# Nanobody substitutions at the surface of MraZ

The nanobody covers a mostly helical surface of MraZ, a transcriptional regulator from Deferribacterales. Hydrophobic side chains fill the middle of this surface, bordered by lysine-bearing loops and helices and by an acidic stretch near the C-terminus.

Target sequence: MKITSSFKGKSVHTINESGRISIPAKFRDVLKTKYNEDSLVLVNLGKYLAAYPVKEWEKVESKFEENPPKNKQAAKLMRKLFSTAEDCSLDRLGRILIPPHLRNGVGLNGECVIVGMMNKIEIWPKDVWESEVEDTDMSTLMEEINDIYPEITL

Starting binder: QVQLVESGGGLVQPGGSLRLSCAASGFRFRFYAMTWVRQAPGKGPEWIATIYAFNIIVYDDSTKGRFTISRDNAKNTLYLQMTSLKPEDTALYYCAKAKKPGWLDIEVELDYRGPGTQVTVSS

Structure prediction before any mutation:
């Protein structure tokens, strides 16, 4: 069965001086047709921003409600993640305004890579994407994934 | 085989600074969260800081502002920069690796630790 209702692929975009960046049309189509939404929840994940449909972010929240953090480390991570979360609406031109604290938090200031990750979108500074993603070959990564997820076969 | 080897400890006067290193081998270092823990004699282990993949960092409140965790994935090395050291910081300091690799694993279970390096803060 072909699945056409997930975020897939990548493209390069530029964030403008006001902090707006275009969301790819194919990702806007997924947001509209699968989720019936016009907003994304943006979260700082250290070196990049994750952008979730609201319904997907609610699943993340539910998971934490069902499994509260059991130590100071996990509690601080949750607090850090939730404190950065912001709702960002698409404008009529298909752009979102990324708040300054999120832009500055990951260093977005020019060319960005926007990548689909099934149920979410990631927004990376281009230089960070190249240095963090392209320095490991796929065969090495698949060995690690097979240890973690033995049911995944390509 | 996984190895973690700490270094950089020693005797230092109050107010002084030390930089601890943890050399890692036997696993794909860049994909794992790494943690510093300390243990003073007669006390349980005390978590200091964790650095996740892609450099998300969390600190315990007791050392926040004085201690800085960092990593160099090219050298497979974890660091702890300590400043404004106090006698209460005297402990065995060791690094530990997460059991599972992952981008963001909120519940970090640790599976290996190093033997540690002693830090003694005394006149």
């Amino acid at each position: 069965m072909k699945i056409t209702s997930s975020f897939k692929g990548k493209s390069v975009h530029t964030i403008n001086e006001s902090g707006r960046i275009s969301i790819p049309a194919k990702f806007r189509d997924v947001l509209k047709t699968k989720y019936n939404e016009d907003s994304l929840v943006l979260v700082n994940l250290g070196k990049y921003l994750a952008a979730y449909p609201v319904k997907e972010w609610e699943k993340v929240e539910s998971k934490f409600e069902e499994n509260p953090p059991k130590n100071k480390q996990a509690a601080k991570l949750m607090r850090k993640l939730f404190s950065t979360a912001e709702d960002c609406s698409l404008d009529r031109l298909g752009r979102i305004l990324i708040p300054p604290h999120l832009r500055n938090g990951v260093g977005l200031n020019g060319e960005c890579v926007i990548v689909g990750m099934m149920n979410k979108i990631e927004i990376w500074p281009k230089d960070v994407w190249e240095s963090e993603v392209e320095d490991t070959d796929m065969s090495t990564l698949m060995e690690e994934i097979n240890d973690i997820y033995p049911e995944i076969t390509l | 085989q996984v190895q973690l080897v700490e270094s950089g400890g020693g005797l230092v006067q109050p107010g002084g600074s030390l930089r601890l290193s943890c050399a890692a081998s036997g696993f794909r270092f860049r994909f794992y969260a790494m943690t510093w823990v300390r243990q003073a004699p007669g006390k349980g282990p005390e978590w200091i800081a964790t650095i996740y993949a892609f450099n998300i960092i969390v600190y315990d409140d007791s050392t926040k502002g004085r201690f800085t965790i960092s990593r160099d994935n090219a050298k497979n090395t974890l660091y702890l920069q300590m400043t404004s050291l106090k006698p209460e910081d005297t402990a065995l300091y060791y690094c530990a690796k997460a059991k599972k690799p992952g981008w963001l694993d909120i519940e970090v279970e640790l599976d290996y630790r190093g033997p540690g390096t002693q830090v003694t803060v005394s006149s």

All structures and binding effects here are computed predictions, not experimental findings. Residues are numbered sequentially along each chain, without an antibody numbering scheme. Each variant is made from the best binder so far, called the current lead.

## 1. Positions 54 and 106

This variant combines F to P at position 54 in CDR2 with I to F at position 106 in CDR3. F54 rests against target K47, Y48 and W124, and I106 against target F64, A74 and L77. The variant is predicted to underperform the starting design by a wide margin.

No reliable binding arrangement emerges. Proline may remove useful aromatic packing and phenylalanine may crowd its site, but the effects cannot be separated.

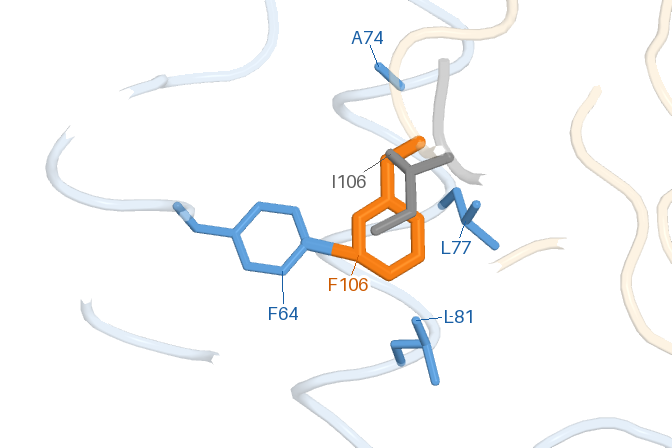
I to F at position 106, with the old side chain gray, the new one orange, and target F64, A74, L77 and L81 blue. Each close-up shows one of several predicted models, with close polar atoms joined by dashes; the description keeps to bonds found in a majority of the models.

## 2. Positions 58 and 104

V to L at position 58 in CDR2 accompanies L to H at position 104 in CDR3. V58 touches target K76 and L77, while L104 touches target L81. Binding is expected to fall sharply relative to the current lead.

The binder cannot be placed with confidence. Extra bulk at 58 or polarity at 104 could each disturb hydrophobic packing.

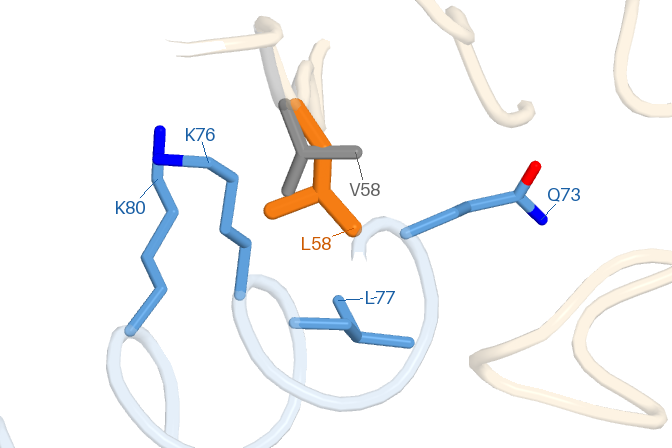
V to L at position 58, laid onto the earlier pose beside target Q73, K76, L77 and K80.

## 3. Positions 30 and 107

The substitutions are R to D at position 30 in CDR1 and E to W at position 107 in CDR3. R30 forms a salt bridge with target E132 and a hydrogen bond to T136; E107 grazes the target's P68–N71 loop and A74. Were the binder to take both, the predicted result would be a loss of binding.

The new contacts are uncertain. Aspartate may be repelled by the acidic stretch, or tryptophan may be too large for the loop.

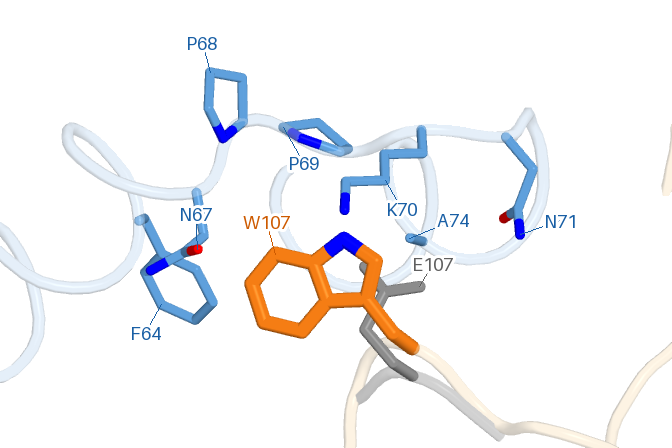
E to W at position 107, with target F64, N67–N71 and A74.

## 4. Position 103

W to N at position 103 replaces a CDR3 residue that only brushes target Y48. This binder is predicted to underperform the current lead.

Its placement is unresolved. So faint a contact does not explain the loss, although tryptophan might help shape CDR3.

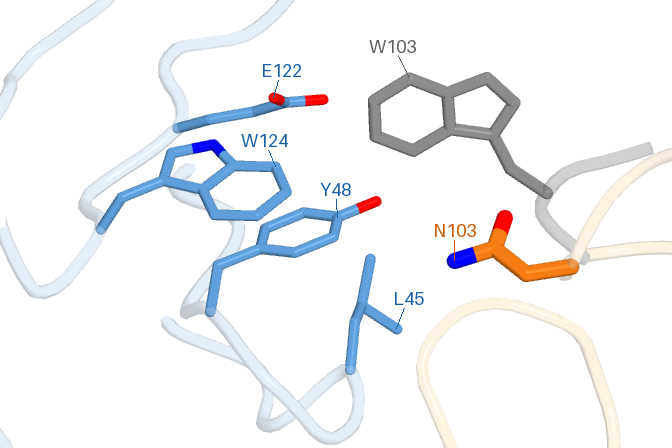
W to N at position 103, laid onto the earlier pose beside target L45, Y48, E122 and W124.

## 5. Position 107

E to N at position 107 shortens and neutralizes the side chain skimming the target's P68–N71 loop. Binding is expected to increase, and the variant becomes the current lead.

N107 hydrogen-bonds to target N67 and the backbone of P68 and K70, and lies against P69 and K70. Binder I106 also reaches target P69, though binder R30 loses its salt bridge to E132. A small amide probably suits the loop's exposed backbone.

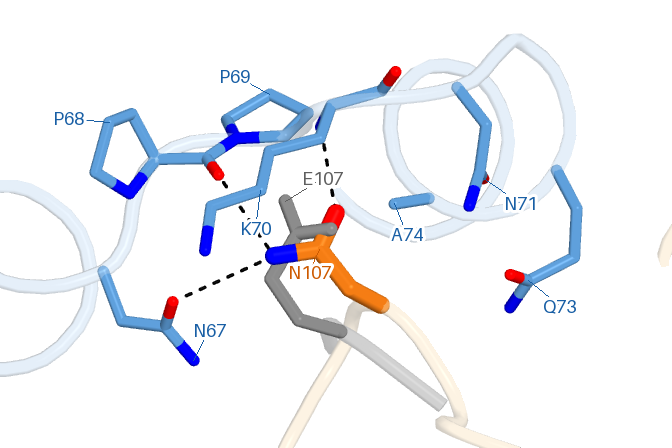
E to N at position 107, with the old binder laid onto the new pose near target N67–N71.

## 6. Positions 104 and 105

L to I at position 104 comes with D to G at position 105, both in CDR3. In the current lead, L104 lightly touches target N67 and D105 hydrogen-bonds to it. Adopting the pair would leave predicted binding about unchanged, and it is not kept.

Neither new residue holds a target contact, and binder N107 also loses its bond to N67. Hydrogen bonds to this target residue appear dispensable.

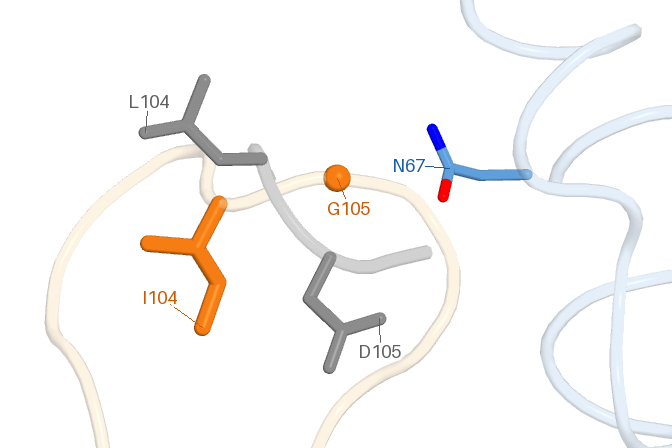
L to I at position 104 and D to G at position 105, beside target N67.

## 7. Position 107

N to T at position 107 replaces the amide bonded to target N67 and the backbone of P68 and K70. The resulting binder is predicted to fall short of the current lead.

T107 makes no lasting contact, and binder I106 loses target P69 and A74. Threonine is polar too, but its short, branched side chain probably cannot reproduce the amide's bonds.

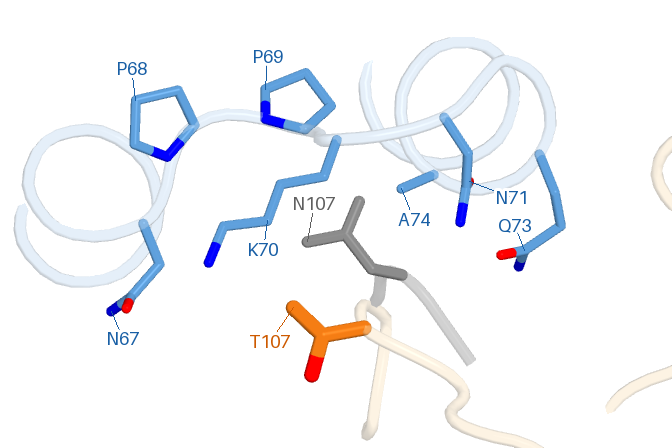
N to T at position 107, with target N67–N71, Q73 and A74.

## 8. Position 32

Y to R at position 32 changes a CDR1 residue with no stable target contact. Binding is expected to rise, making this the current lead.

R32 forms a salt bridge with target D147. Binder R30 regains target E132, binder R28 and F54 pick up target E143 and K47 respectively, and binder F31 leaves target I148. Added positive charge plausibly complements the acidic stretch.

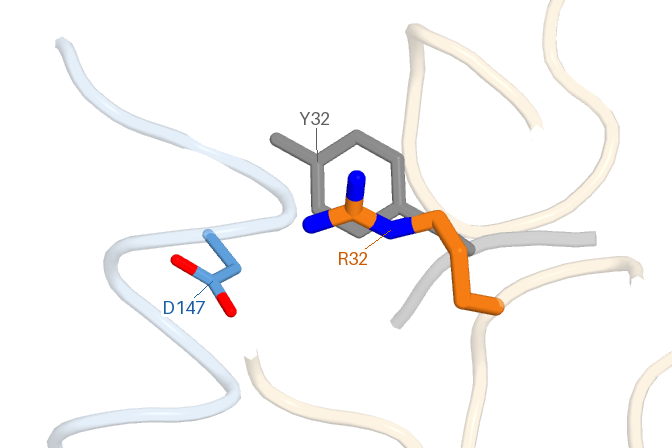
Y to R at position 32, beside target D147.

## 9. Positions 30 and 107

R to Y at position 30 is paired with N to R at position 107. R30 forms salt bridges with target E132 and E144, while N107 bonds to target N67, P68 and K70. Taking on both would bring a large predicted loss of binding.

No dependable complex is obtained. Lost charge pairing and a long arginine at the loop are both possible causes.

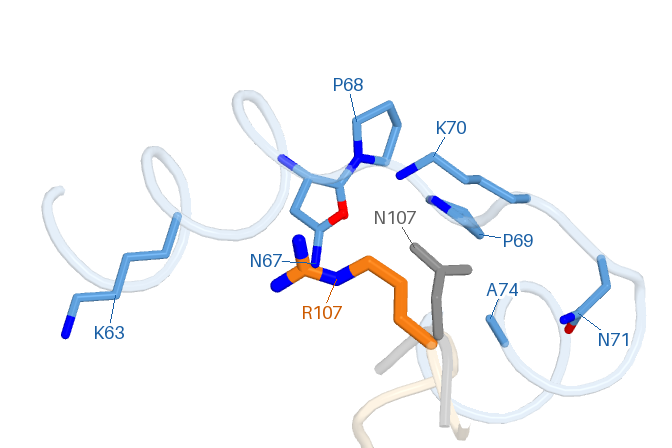
N to R at position 107, laid onto the earlier pose near target K63, N67–N71 and A74.

## 10. Position 32

R to K at position 32 exchanges the arginine paired with target D147 for another cation. This binder is predicted to roughly match the current lead, which retains R32.

K32 has no persistent contact and binder R28 loses target E143, while binder F54 gains a backbone hydrogen bond with target K47. Positive charge in this area may matter more than the particular salt bridge.

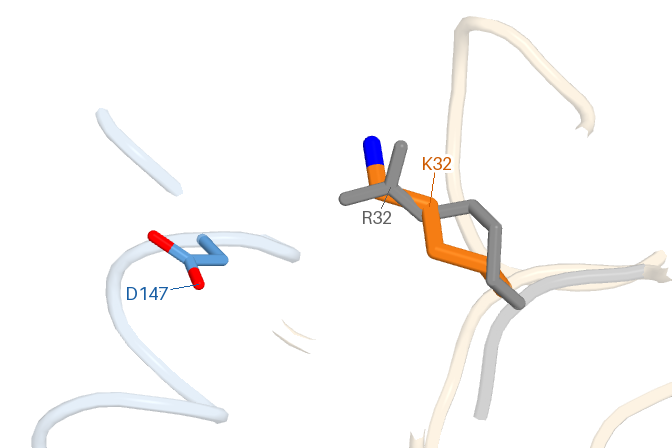
R to K at position 32, beside target D147.

## 11. Position 52

Y to L at position 52 in CDR2 replaces a residue that hydrogen-bonds to target Q73 and leans on L77. Binding is expected to stay about level, and Y52 remains.

L52 keeps the L77 contact without the hydrogen bond, suggesting that hydrophobic packing suffices here. Binder R28 also loses target D147, and binder R30 its salt bridge to E144.

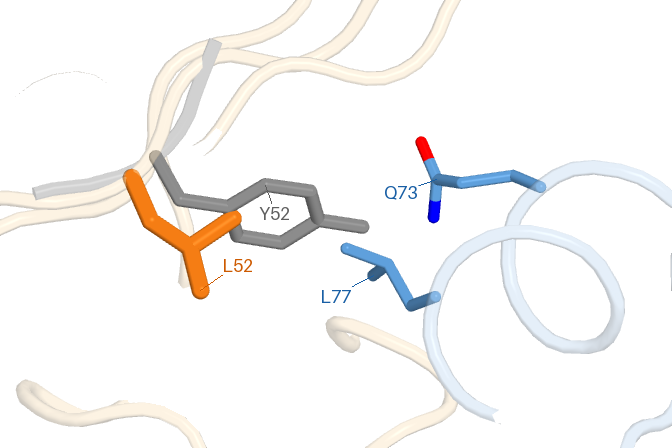
Y to L at position 52, with target Q73 and L77.

## 12. Position 50

T to L at position 50 alters a CDR2 residue that touches and hydrogen-bonds to target Q73. Were the binder to carry it, predicted binding would weaken.

L50 hardly reaches Q73. Binder I56 loses target K80, although binder F54 gains a backbone bond with target K47. A small polar residue seems to fit better beside the glutamine.

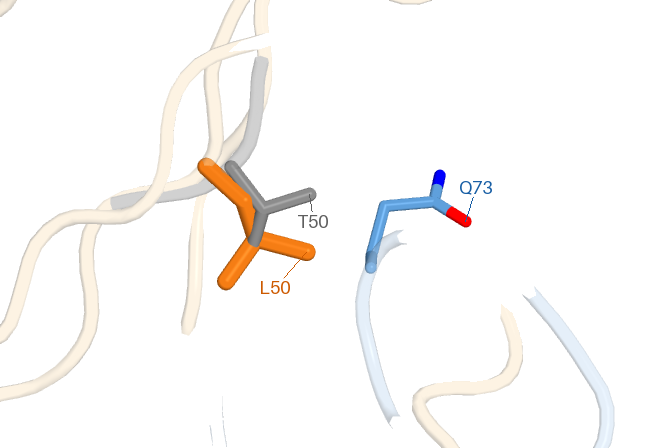
T to L at position 50, beside target Q73.

## 13. Position 31

F to L at position 31 in CDR1 replaces a ring lying against target E144. The variant is predicted to outperform the current lead and takes its place.

L31 also lies against E144, so the contacts do not explain the gain.

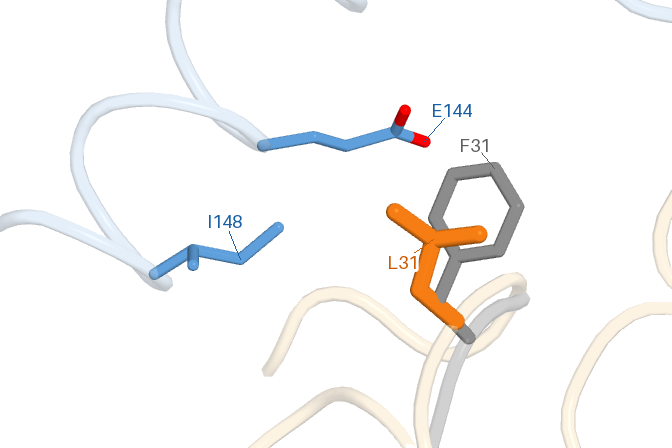
F to L at position 31, with target E144 and I148.

## 14. Positions 56 and 108

I to L at position 56 in CDR2 joins V to L at position 108 in CDR3. I56 contacts target L45 and K80, while V108 just grazes target Q73. Binding is expected to increase, and both substitutions carry forward.

L56 adds target L77, and L108 settles against Q73. Binder W103 gains target V60 and F64, and binder L104 also reaches V60. Binder T50 loses its hold on Q73, and binder Y59 its backbone bond to target K76. Fuller hydrophobic packing probably outweighs these losses, though neither substitution can be credited alone.

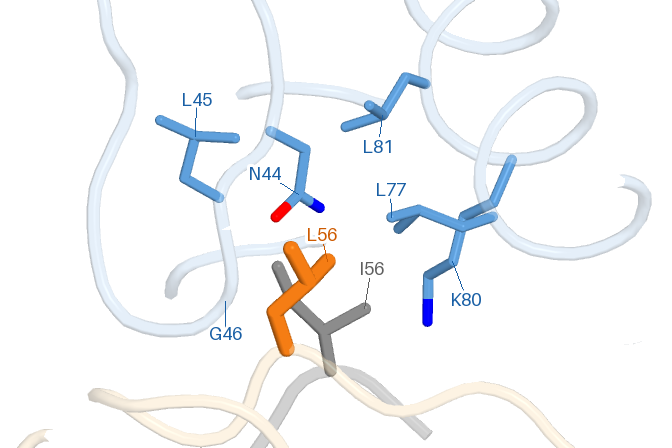
I to L at position 56, with target N44–G46, L77, K80 and L81.

## 15. Position 50

T to L at position 50 is now made in a lead whose T50 only brushes target Q73. The change would produce a large loss of predicted binding.

L50 finds no stable contact, binder Y52 loses its bond to Q73, and binder W103 leaves target V60 and F64. With no T50 hydrogen bond to lose this time, leucine's bulk is the likelier problem in both backgrounds.

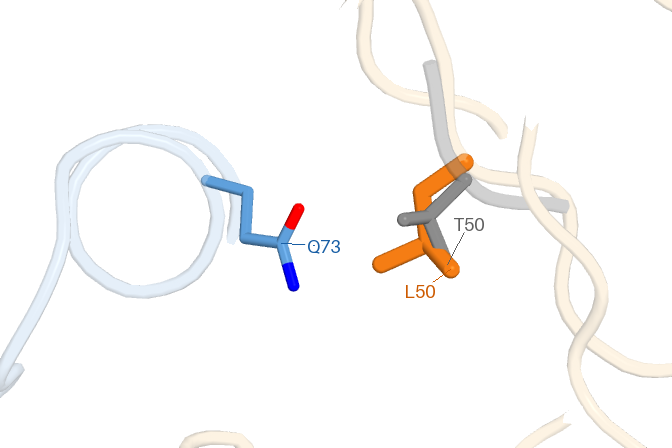
T to L at position 50, with target Q73.

## 16. Positions 32 and 55

R to K at position 32 is combined with N to Y at position 55 in CDR2. R32 pairs with target D147, and N55 rests on target K47. This binder is predicted to fall far below the current lead.

K32 loses the salt bridge, while Y55 still touches K47. Binder F54 loses packing with target K47 and E132, and binder L104 with target K63, though binder I106 gains target P69. Lysine alone is neutral in an earlier lead, which points toward tyrosine displacing F54, but a joint effect remains possible.

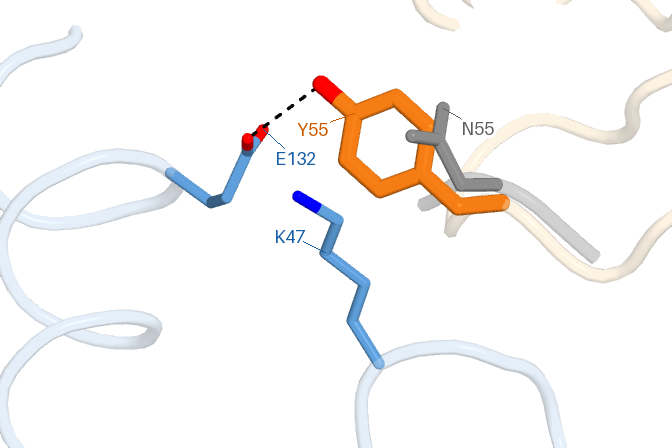
N to Y at position 55, with target K47 and E132.

## The best design

Variant 14 ranks highest, with a confidently modelled interface and predicted binding far better than the start. It carries F to L at position 31, Y to R at 32, I to L at 56, E to N at 107 and V to L at 108.

Final binder: QVQLVESGGGLVQPGGSLRLSCAASGFRFRLRAMTWVRQAPGKGPEWIATIYAFNLIVYDDSTKGRFTISRDNAKNTLYLQMTSLKPEDTALYYCAKAKKPGWLDINLELDYRGPGTQVTVSS

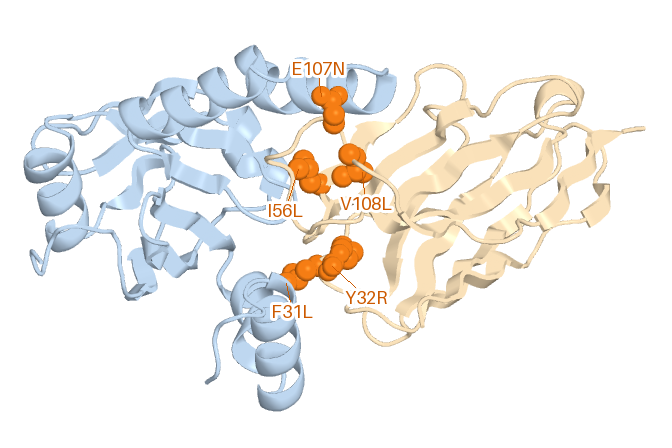
The final complex, with the target pale blue, the binder pale orange, and side chains that differ from the start as orange spheres.

## What MraZ wants from a binder

The predictions favor a hydrophobic center, where binder L56, V58, W103 and I106 cover target L45, V60, F64, L77 and L81. Beside it, aromatic binder F54 meets target Y48 and W124. Leucine is favored at binder position 31, and at 56 and 108 as a pair.

At the edges, they favor asparagine at 107 to bond with the backbone of target P68 and K70, and positive side chains at 30 and 32 facing target E132, E144 and D147. Framework D60 and D61 pair with target K72 and K76, though no variant tests them. Positions 52, 104 and 105 tolerate some change.

The predictions disfavor leucine's bulk at 50, threonine at 107 and a small polar replacement for W103. Paired substitutions argue, less certainly, against large residues at 55 and 107, added bulk at 58 and 106, proline at 54, histidine at 104, and removing the positive charge at 30.